# Side-chain chemistry of a minibinder for the molybdopterin synthase catalytic subunit

How can a small helical protein cover exposed aromatic and hydrophobic side chains while accommodating the charges between them? This was the problem posed by a site on the bacterial molybdopterin synthase catalytic subunit, where methionine, tyrosine and tryptophan lay beside glutamate, lysine and polar backbone groups.

Target sequence: MTIKICDVAFEPFSEIQTFQNALALNGKFGATSIFIGTMRDFNDGDDVQAMMLEHYDGMTQKQLTKMVTTTKSKWQILDFLIVHRIGEILPNEPIVLVAVWSAHRNEAFEACRYLMEELKANAPFWKLEKLATNQNRWVSKF

Starting binder sequence: SEAIAGLTGDQLEALRQFRAMVRRLALAGPDAPFSDEDRRIIARASRALGRDLIEALLDQMRVYASLDNTEEEIDAFADRVIELVAAHR

Backbone model:
């Protein structure tokens, strides 16, 4: 069980360390690949003051589980950690953490890249941007 | 019963038609084409509820329809659509 949805800010490096300490993989992993997505204060040429990520929990769990299952079918990986923020997110706050543990570096890089590209393409979230102009904008792509 | 407080009668009817269409298309699968009636429902919902919101809901309907869902789960998804409109109109 490697998928965590957070409605409060999380600390990516603490999440990685805690998860790795709990792994029963002593001497087995030789590579760890990590991606951290962070809220920027701009998008599409506009200043963004906040973002709201809405979701339907039933869809979130199914879609993320499908992505991980597909990734595990493609590469020999030892374990994953995905932590995804929901709710109101402010600039500089982490949005997503993806971490992959594997025996060798190629599997770690490929699996981590694949997961992030799948999240970008098929994110199971509705994104509402609050712009500096006090206008709100629903984004049809993540 | 209070989830949709503050919507006009036209907004409520547009949302009801949109919800019914979303439910049907989610059951039909991710590649089901929009009929002429579906396009009219989308146009009405866009005018009444906001184009950007409707586009975002349709995008996620297609993602959702690509998953294996029960009828009960699809009803819950459709109810979540109502919640989002009420919270963000």
């Amino acid at each position: 069980m490697t998928i965590k949805i957070c409605d409060v800010a999380f600390e990516p490096f603490s999440e990685i360390q805690t998860f790795q300490n709990a792994l029963a993989l002593n001497g087995k992993f030789g590579a760890t690949s990590i991606f951290i997505g962070t809220m920027r204060d701009f998008n599409d040429g506009d200043d963004v003051q906040a973002m709201m990520l809405e979701h339907y929990d039933g869809m979130t769990q199914k879609q993320l589980t499908k992505m991980v299952t597909t990734t595990k079918s493609k590469w020999q990986i030892l374990d994953f950690l995905i932590v995804h923020r929901i709710g109101e997110i402010l600039p500089n706050e982490p949005i997503v953490l993806v971490a992959v543990w594997s025996a060798h570096r190629n599997e770690a890089f490929e699996a981590c890249r694949y997961l992030m590209e799948e999240l970008k393409a098929n994110a199971p979230f509705w994104k509402l941007e609050k712009l500096a102009t006090n206008q709100n904008r629903w984004v049809s792509k993540f | 019963s209070e989830a949709i407080a503050g919507l006009t009668g036209d907004q409520l009817e547009a949302l009801r038609q949109f919800r019914a269409m979303v439910r049907r298309l989610a059951l039909a699968g991710p590649d089901a084409p929009f009929s002429d009636e579906d396009r009219r429902i989308i146009a009405r919902a866009s005018r009444a509820l906001g184009r950007d919101l409707i586009e975002a809901l349709l995008d996620q309907m297609r993602v959702y329809a690509s998953l294996d869902n029960t009828e009960e789960e699809i009803d819950a998804f459709a109810d979540r659509v109502i919640e989002l409109v009420a919270a963000h109109r």

The binder met the site with helix 4, helix 5 and the loop joining them. Each variant was made from the best design so far and ranked against it. All structures and outcomes described here were predicted by a model, and none was checked by experiment.

## Step 1: p.Leu67Gln

Leu67, in the binder's loop, rested against target Met59, Lys62 and Gln63. Glutamine here gave a predicted loss. It hydrogen-bonded to the Met59 backbone but no longer reached Gln63, suggesting that the polar bond did not repay the loss of leucine's hydrophobic fit.

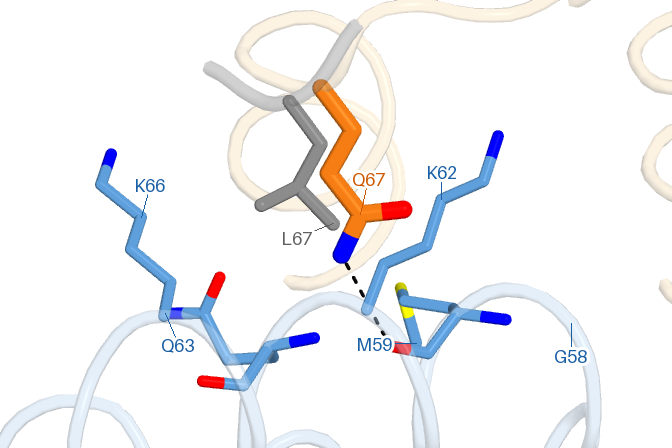
The p.Leu67Gln substitution near target Met59, Lys62 and Gln63, with the old side chain gray, the new one orange and target residues blue. In every panel, a dashed line is a polar contact in that particular model; the description keeps to bonds found in a majority of the models.

## Step 2: p.Arg80Phe

Binder Arg80, on helix 5, formed a salt bridge with target Glu54, hydrogen-bonded to the His55 backbone and lay against Tyr56. Phenylalanine left predicted binding essentially unchanged and was not kept. Its ring touched target His55, Tyr56 and Trp126, while binder Phe77 and Leu84 lost contact with Trp126. Gains and losses may have canceled.

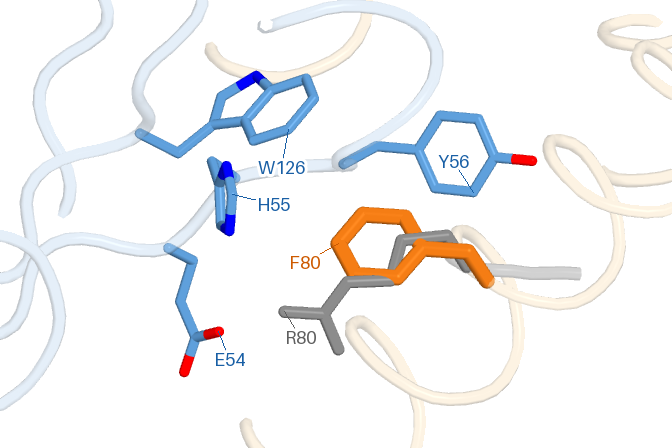
The p.Arg80Phe substitution beside target Glu54, His55, Tyr56 and Trp126.

## Step 3: p.Val63Ile and p.Leu84Phe

Binder Val63, on helix 4, touched target Met59 and Gln63, while binder Leu84, on helix 5, touched target Glu54 and Trp126. Enlarging both produced a better predicted binder, which became the best design so far.

Ile63 additionally reached target Asn122, and Phe84 reached target Trp138. Target Trp126 gained contact with binder Arg80 but lost binder Phe77 and its hydrogen bond to the binder's Ala56 backbone. Wider coverage probably helped, though neither substitution could be credited alone.

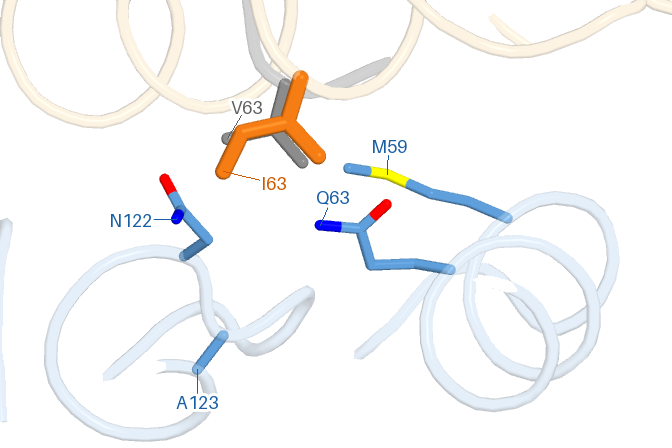
The p.Val63Ile substitution with target Met59, Gln63, Asn122 and Ala123.

## Step 4: p.Arg80Leu

Binder Arg80 now lay against target Tyr56 and Trp126 while retaining its bonds to Glu54 and His55. The leucine variant was expected to be a much weaker binder. No reliable bound arrangement emerged. Leucine offered neither arginine's polar bonds nor its flat end group, which may explain the loss.

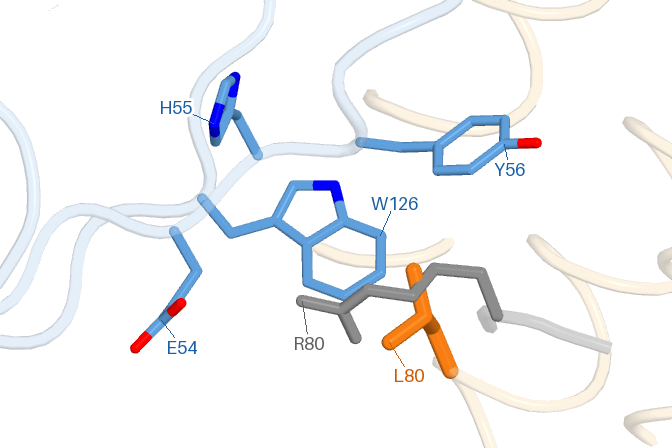
Binder p.Arg80Leu facing target Glu54, His55, Tyr56 and Trp126.

## Step 5: p.Leu53Ile and p.Arg80Pro

Binder Leu53, on helix 4, leaned on target Trp138, and binder Arg80 spanned the patch around target Glu54 and Tyr56. Replacing both caused a large predicted loss, and the binder could not be placed with confidence. Proline probably disturbed helix 5 as well as removing arginine's contacts, but the share due to Ile53 was unknown.

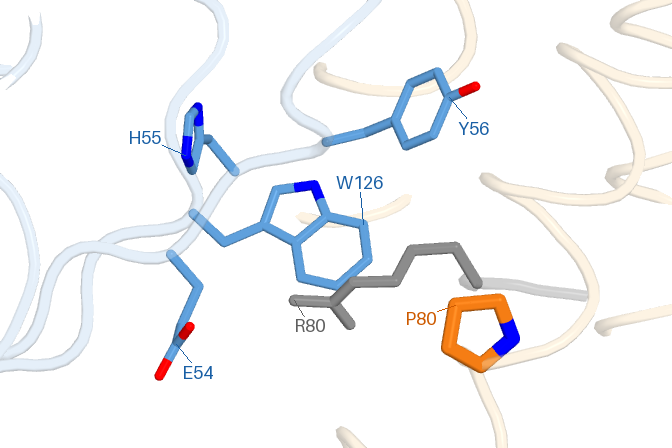
Binder p.Arg80Pro alongside target Glu54, His55, Tyr56 and Trp126.

## Step 6: p.Ala76Pro

Binder Ala76, on helix 5, only grazed target Tyr56. The proline variant was comparable by the score and was not retained. Contact with Tyr56 stayed marginal. Proline may have been tolerated because it sat near the start of the helix, where its missing backbone hydrogen matters less.

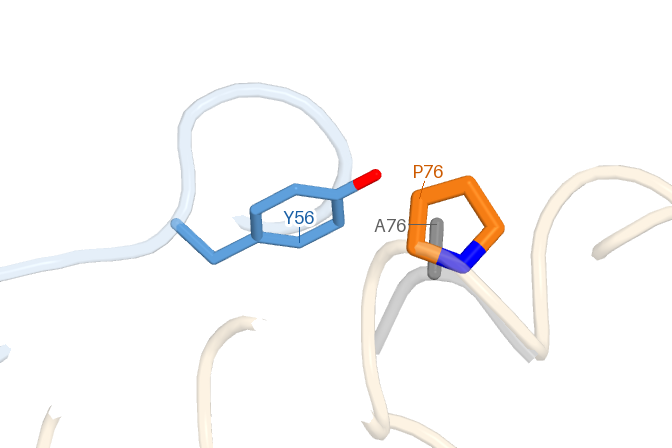
The p.Ala76Pro substitution next to target Tyr56.

## Step 7: p.Ile63Leu and p.Glu73Lys

Binder Ile63 contacted target Met59, Gln63 and Asn122, and binder Glu73, on helix 5, formed a salt bridge with target Lys62. The double variant was a far poorer predicted binder, with no dependable model of the complex. Repulsion between the two lysines was a plausible cause, although the altered branching at position 63 could have contributed.

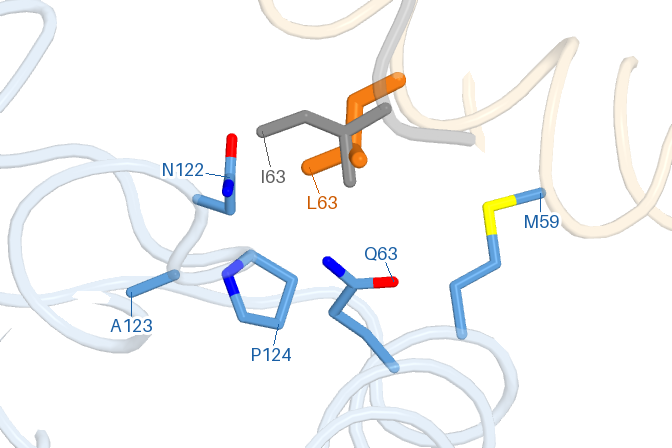
Binder p.Ile63Leu among target Met59, Gln63, Asn122, Ala123 and Pro124.

## Step 8: p.Arg80Gln and p.Phe84Tyr

Binder Arg80 and Phe84 both touched target Glu54 and Trp126, with Phe84 also covering Trp138. Substituting the pair made the design inferior by the score. Gln80 kept only target Tyr56, Tyr84 lost Trp138, and binder His88 lost its hydrogen bond to Glu54. Reduced coverage of the tryptophans may have mattered, but the two effects could not be separated.

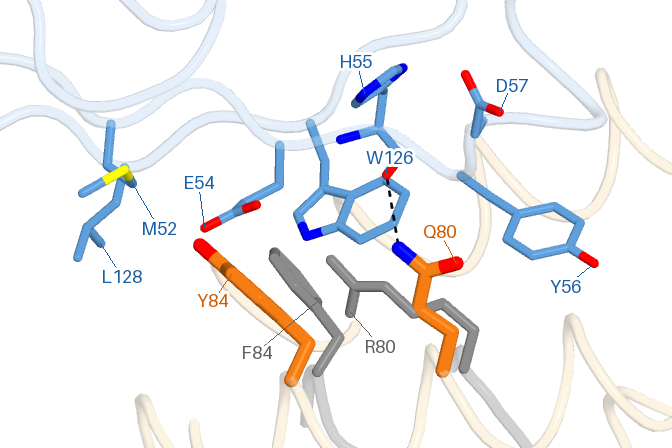
Binder p.Arg80Gln and p.Phe84Tyr with target residues including Glu54, Tyr56 and Trp126.

## Step 9: p.Glu73Ile

This substitution replaced only binder Glu73, the salt-bridge partner of target Lys62. A large predicted loss followed, and the binding geometry became uncertain. Because isoleucine added no repelling charge, the result suggested that the carboxylate itself was important.

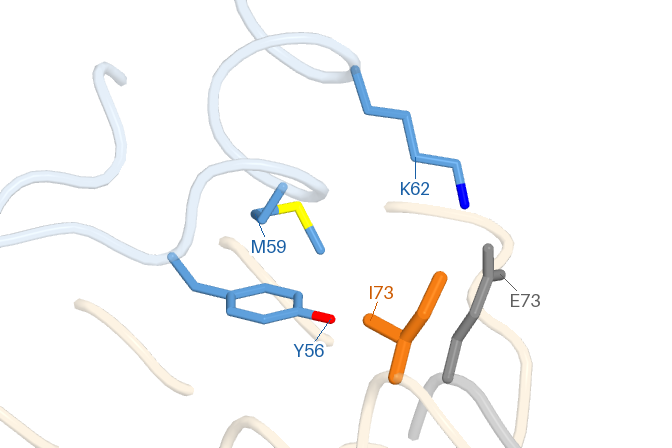
The p.Glu73Ile substitution near target Tyr56, Met59 and Lys62.

## Step 10: p.Asn69Arg

Asn69, in the binder's loop, hydrogen-bonded to the same target Lys62. With arginine there, the design was expected to be a much weaker binder. Arg69 found no lasting partner on the target. A long, positive side chain was probably ill suited to replacing a short hydrogen-bond acceptor beside lysine.

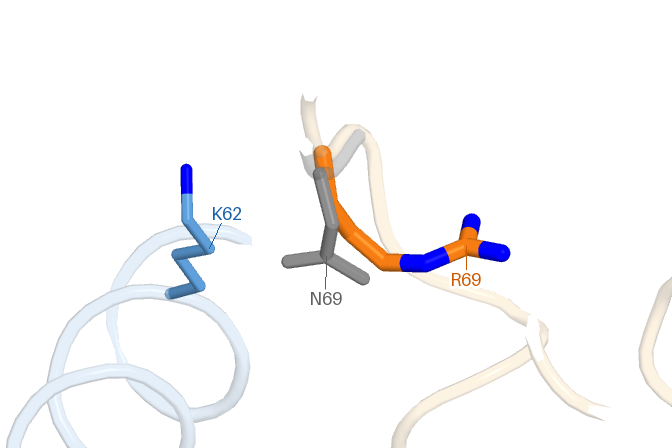
Binder p.Asn69Arg beside target Lys62.

## Step 11: p.Asp68Leu and p.Arg80Ile

The binder's loop residue Asp68 bonded to target Lys62 through its backbone, while binder Arg80 engaged target Glu54, His55, Tyr56 and Trp126. Making both aliphatic gave a far poorer predicted binder, whose position on the target was unresolved. The result echoed leucine at position 80, but a change in loop shape could also have been responsible.

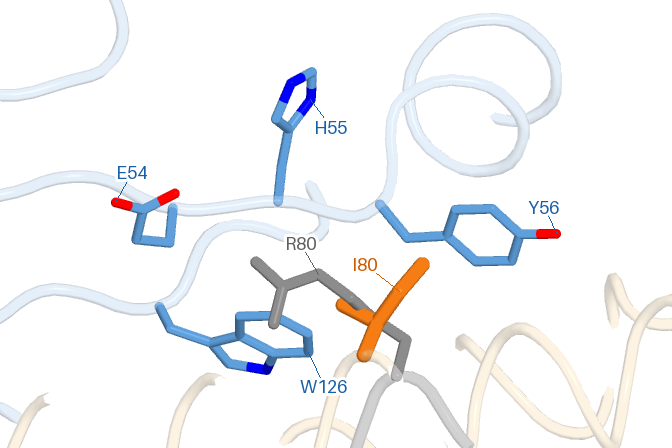
The p.Arg80Ile substitution with target Glu54, His55, Tyr56 and Trp126.

## Step 12: p.Phe77Trp

Binder Phe77, on helix 5, sat against target Tyr56. Tryptophan brought a large predicted loss. It still touched Tyr56, but binder Gln60 lost its hydrogen bond to the backbone of target Ala123. The bulkier ring may have displaced its neighbors, though the contacts hardly explained so large an effect.

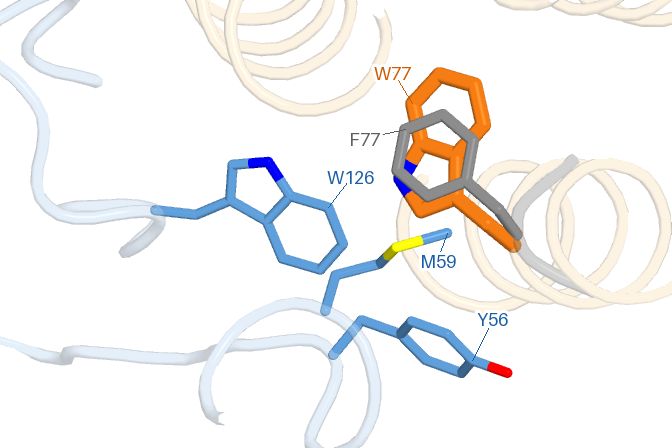
Binder p.Phe77Trp near target Tyr56, Met59 and Trp126.

## Step 13: p.Phe77Ile and p.Arg80Glu

Binder Phe77 and Arg80 shared target Tyr56, and Arg80 also paired with target Glu54. The double substitution was far inferior by the score. Ile77 touched target Tyr56 and Met59, and Glu80 touched only Tyr56, while binder Gln60 and Ile63 lost Met59. Placing an acid near Glu54 and rearranging the packing around Met59 were both possible causes.

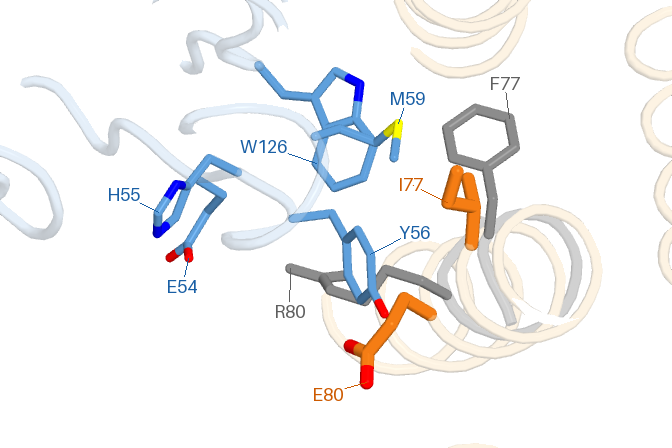
Binder p.Phe77Ile and p.Arg80Glu with target Glu54, His55, Tyr56, Met59 and Trp126.

## Step 14: p.Arg80Phe

Binder Arg80, bonded to target Glu54 and His55 and resting on Tyr56 and Trp126, was again replaced by phenylalanine, now with Ile63 and Phe84 present. The result was a large predicted gain, and the substitution was carried forward.

Phe80 kept both aromatic contacts and gave up the polar bonds, and binder His88 lost its hydrogen bond to Glu54. On helix 4, binder Asp52, Asp59 and Gln60 gained contacts with target Trp138, Ser140 and Phe125, respectively. The contrast with step 2 showed that the benefit depended on Ile63, Phe84 or both. Perhaps Phe80 and Phe84, one helical turn apart, formed a continuous aromatic surface. A flat group, shared by arginine and phenylalanine but absent from leucine, seemed to suit position 80.

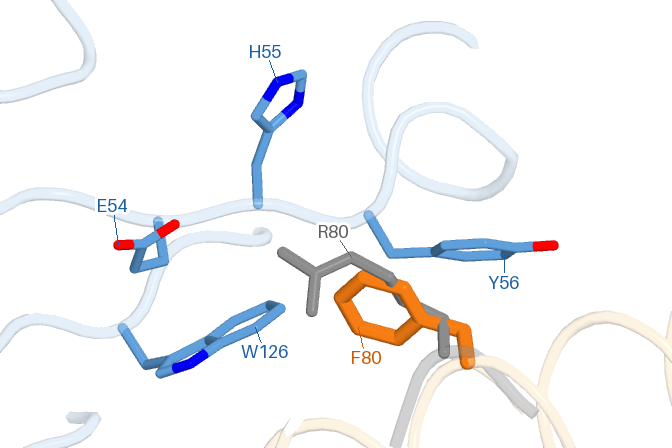
The p.Arg80Phe substitution facing target Glu54, His55, Tyr56 and Trp126.

## Step 15: p.Ala26Val

Binder Ala26, on helix 2, had no persistent contact with the target. Valine made the design a poorer predicted binder. It also stayed clear of the target, and small shifts elsewhere did not explain the loss. Valine's lower helix propensity may have affected the fold.

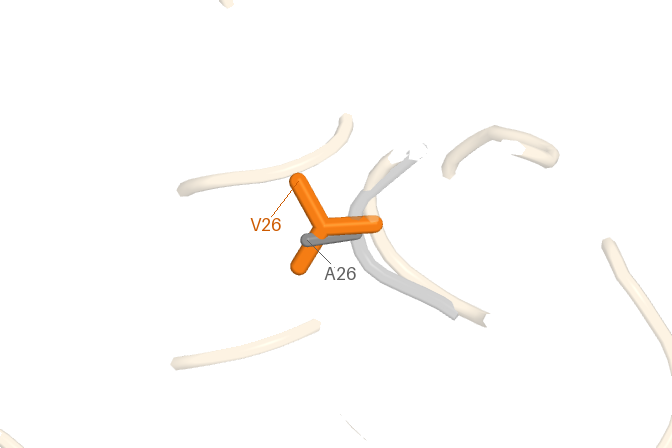
Binder p.Ala26Val, with no target residue close enough to be drawn.

## Step 16: p.Leu57Thr

Binder Leu57, on helix 4, made a hydrophobic contact with target Trp126. The threonine variant was expected to be a stronger binder and became the best design so far. Thr57 hydrogen-bonded to Trp126, and binder Asp59 gained a bond to the backbone of target Lys141, although binder Gln60 lost one to target Ser140. The small hydroxyl side chain probably helped by satisfying a polar group of the tryptophan.

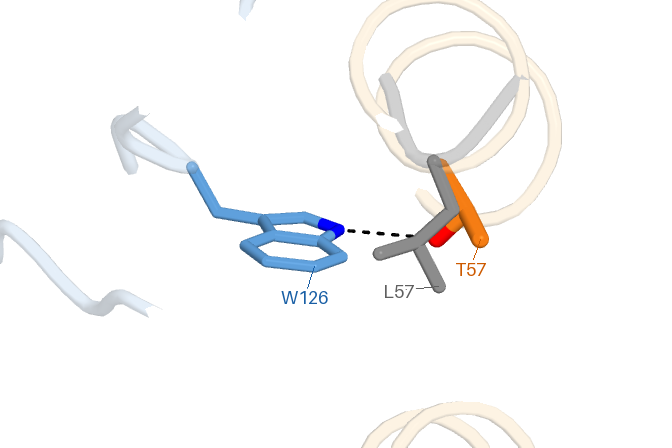
The p.Leu57Thr substitution beside target Trp126.

## Step 17: p.Ala76Gln

Binder Ala76 still lay at the fringe of target Tyr56. Glutamine made no appreciable difference to predicted binding and was not kept. Like proline, it scarcely reached the ring, suggesting that this position contributed little to the interface.

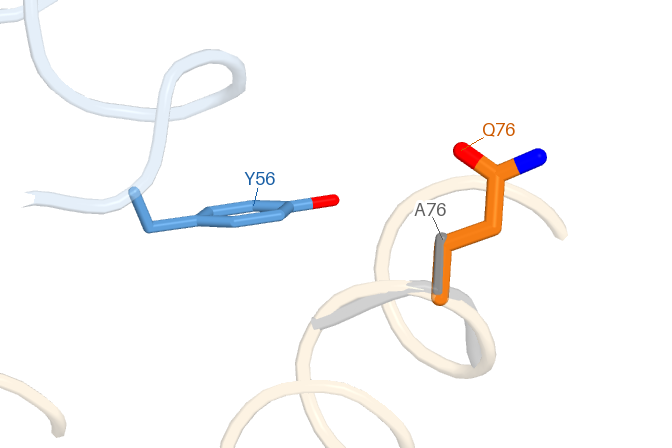
Binder p.Ala76Gln next to target Tyr56.

## The overall best design and what the target favored

The best design carried p.Leu57Thr, p.Val63Ile, p.Arg80Phe and p.Leu84Phe. It was a far better predicted binder than the start, with a confidently modeled interface.

Final binder sequence: SEAIAGLTGDQLEALRQFRAMVRRLALAGPDAPFSDEDRRIIARASRALGRDLIEATLDQMRIYASLDNTEEEIDAFADFVIEFVAAHR

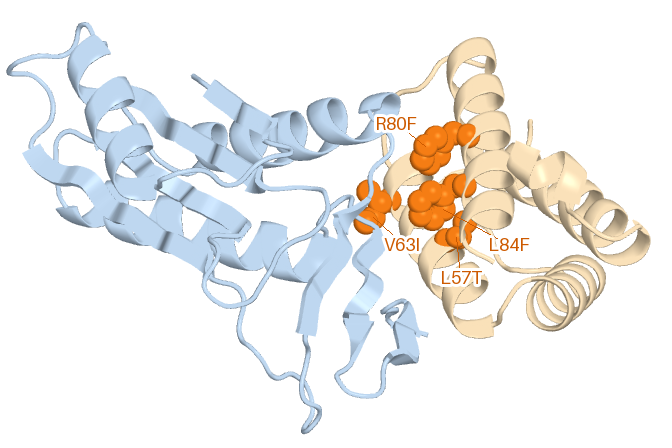
The whole final complex, with the target pale blue, the binder pale orange and side chains that differ from the start as orange spheres.

The predictions favored phenylalanines at binder positions 77, 80 and 84, together covering target Tyr56, Trp126 and Trp138, with a small hydrogen-bonding side chain at 57. Target Met59 was best matched by aliphatic side chains, binder Ile63 and Leu67, although Ile63 and Phe84 were only ever introduced together. Target Lys62 called for polar partners: an acid at binder position 73, a short acceptor at 69 and the backbone at 68. Binder Gln60, never varied, bonded to the backbone of target Ala123 and Phe125.

The predictions disfavored positive charge near target Lys62, removal of the binder's acid at 73, glutamine at 67, tryptophan at 77, valine at 26 and an aliphatic side chain at 80, where the best choice was a flat aromatic ring supported by suitable neighbors.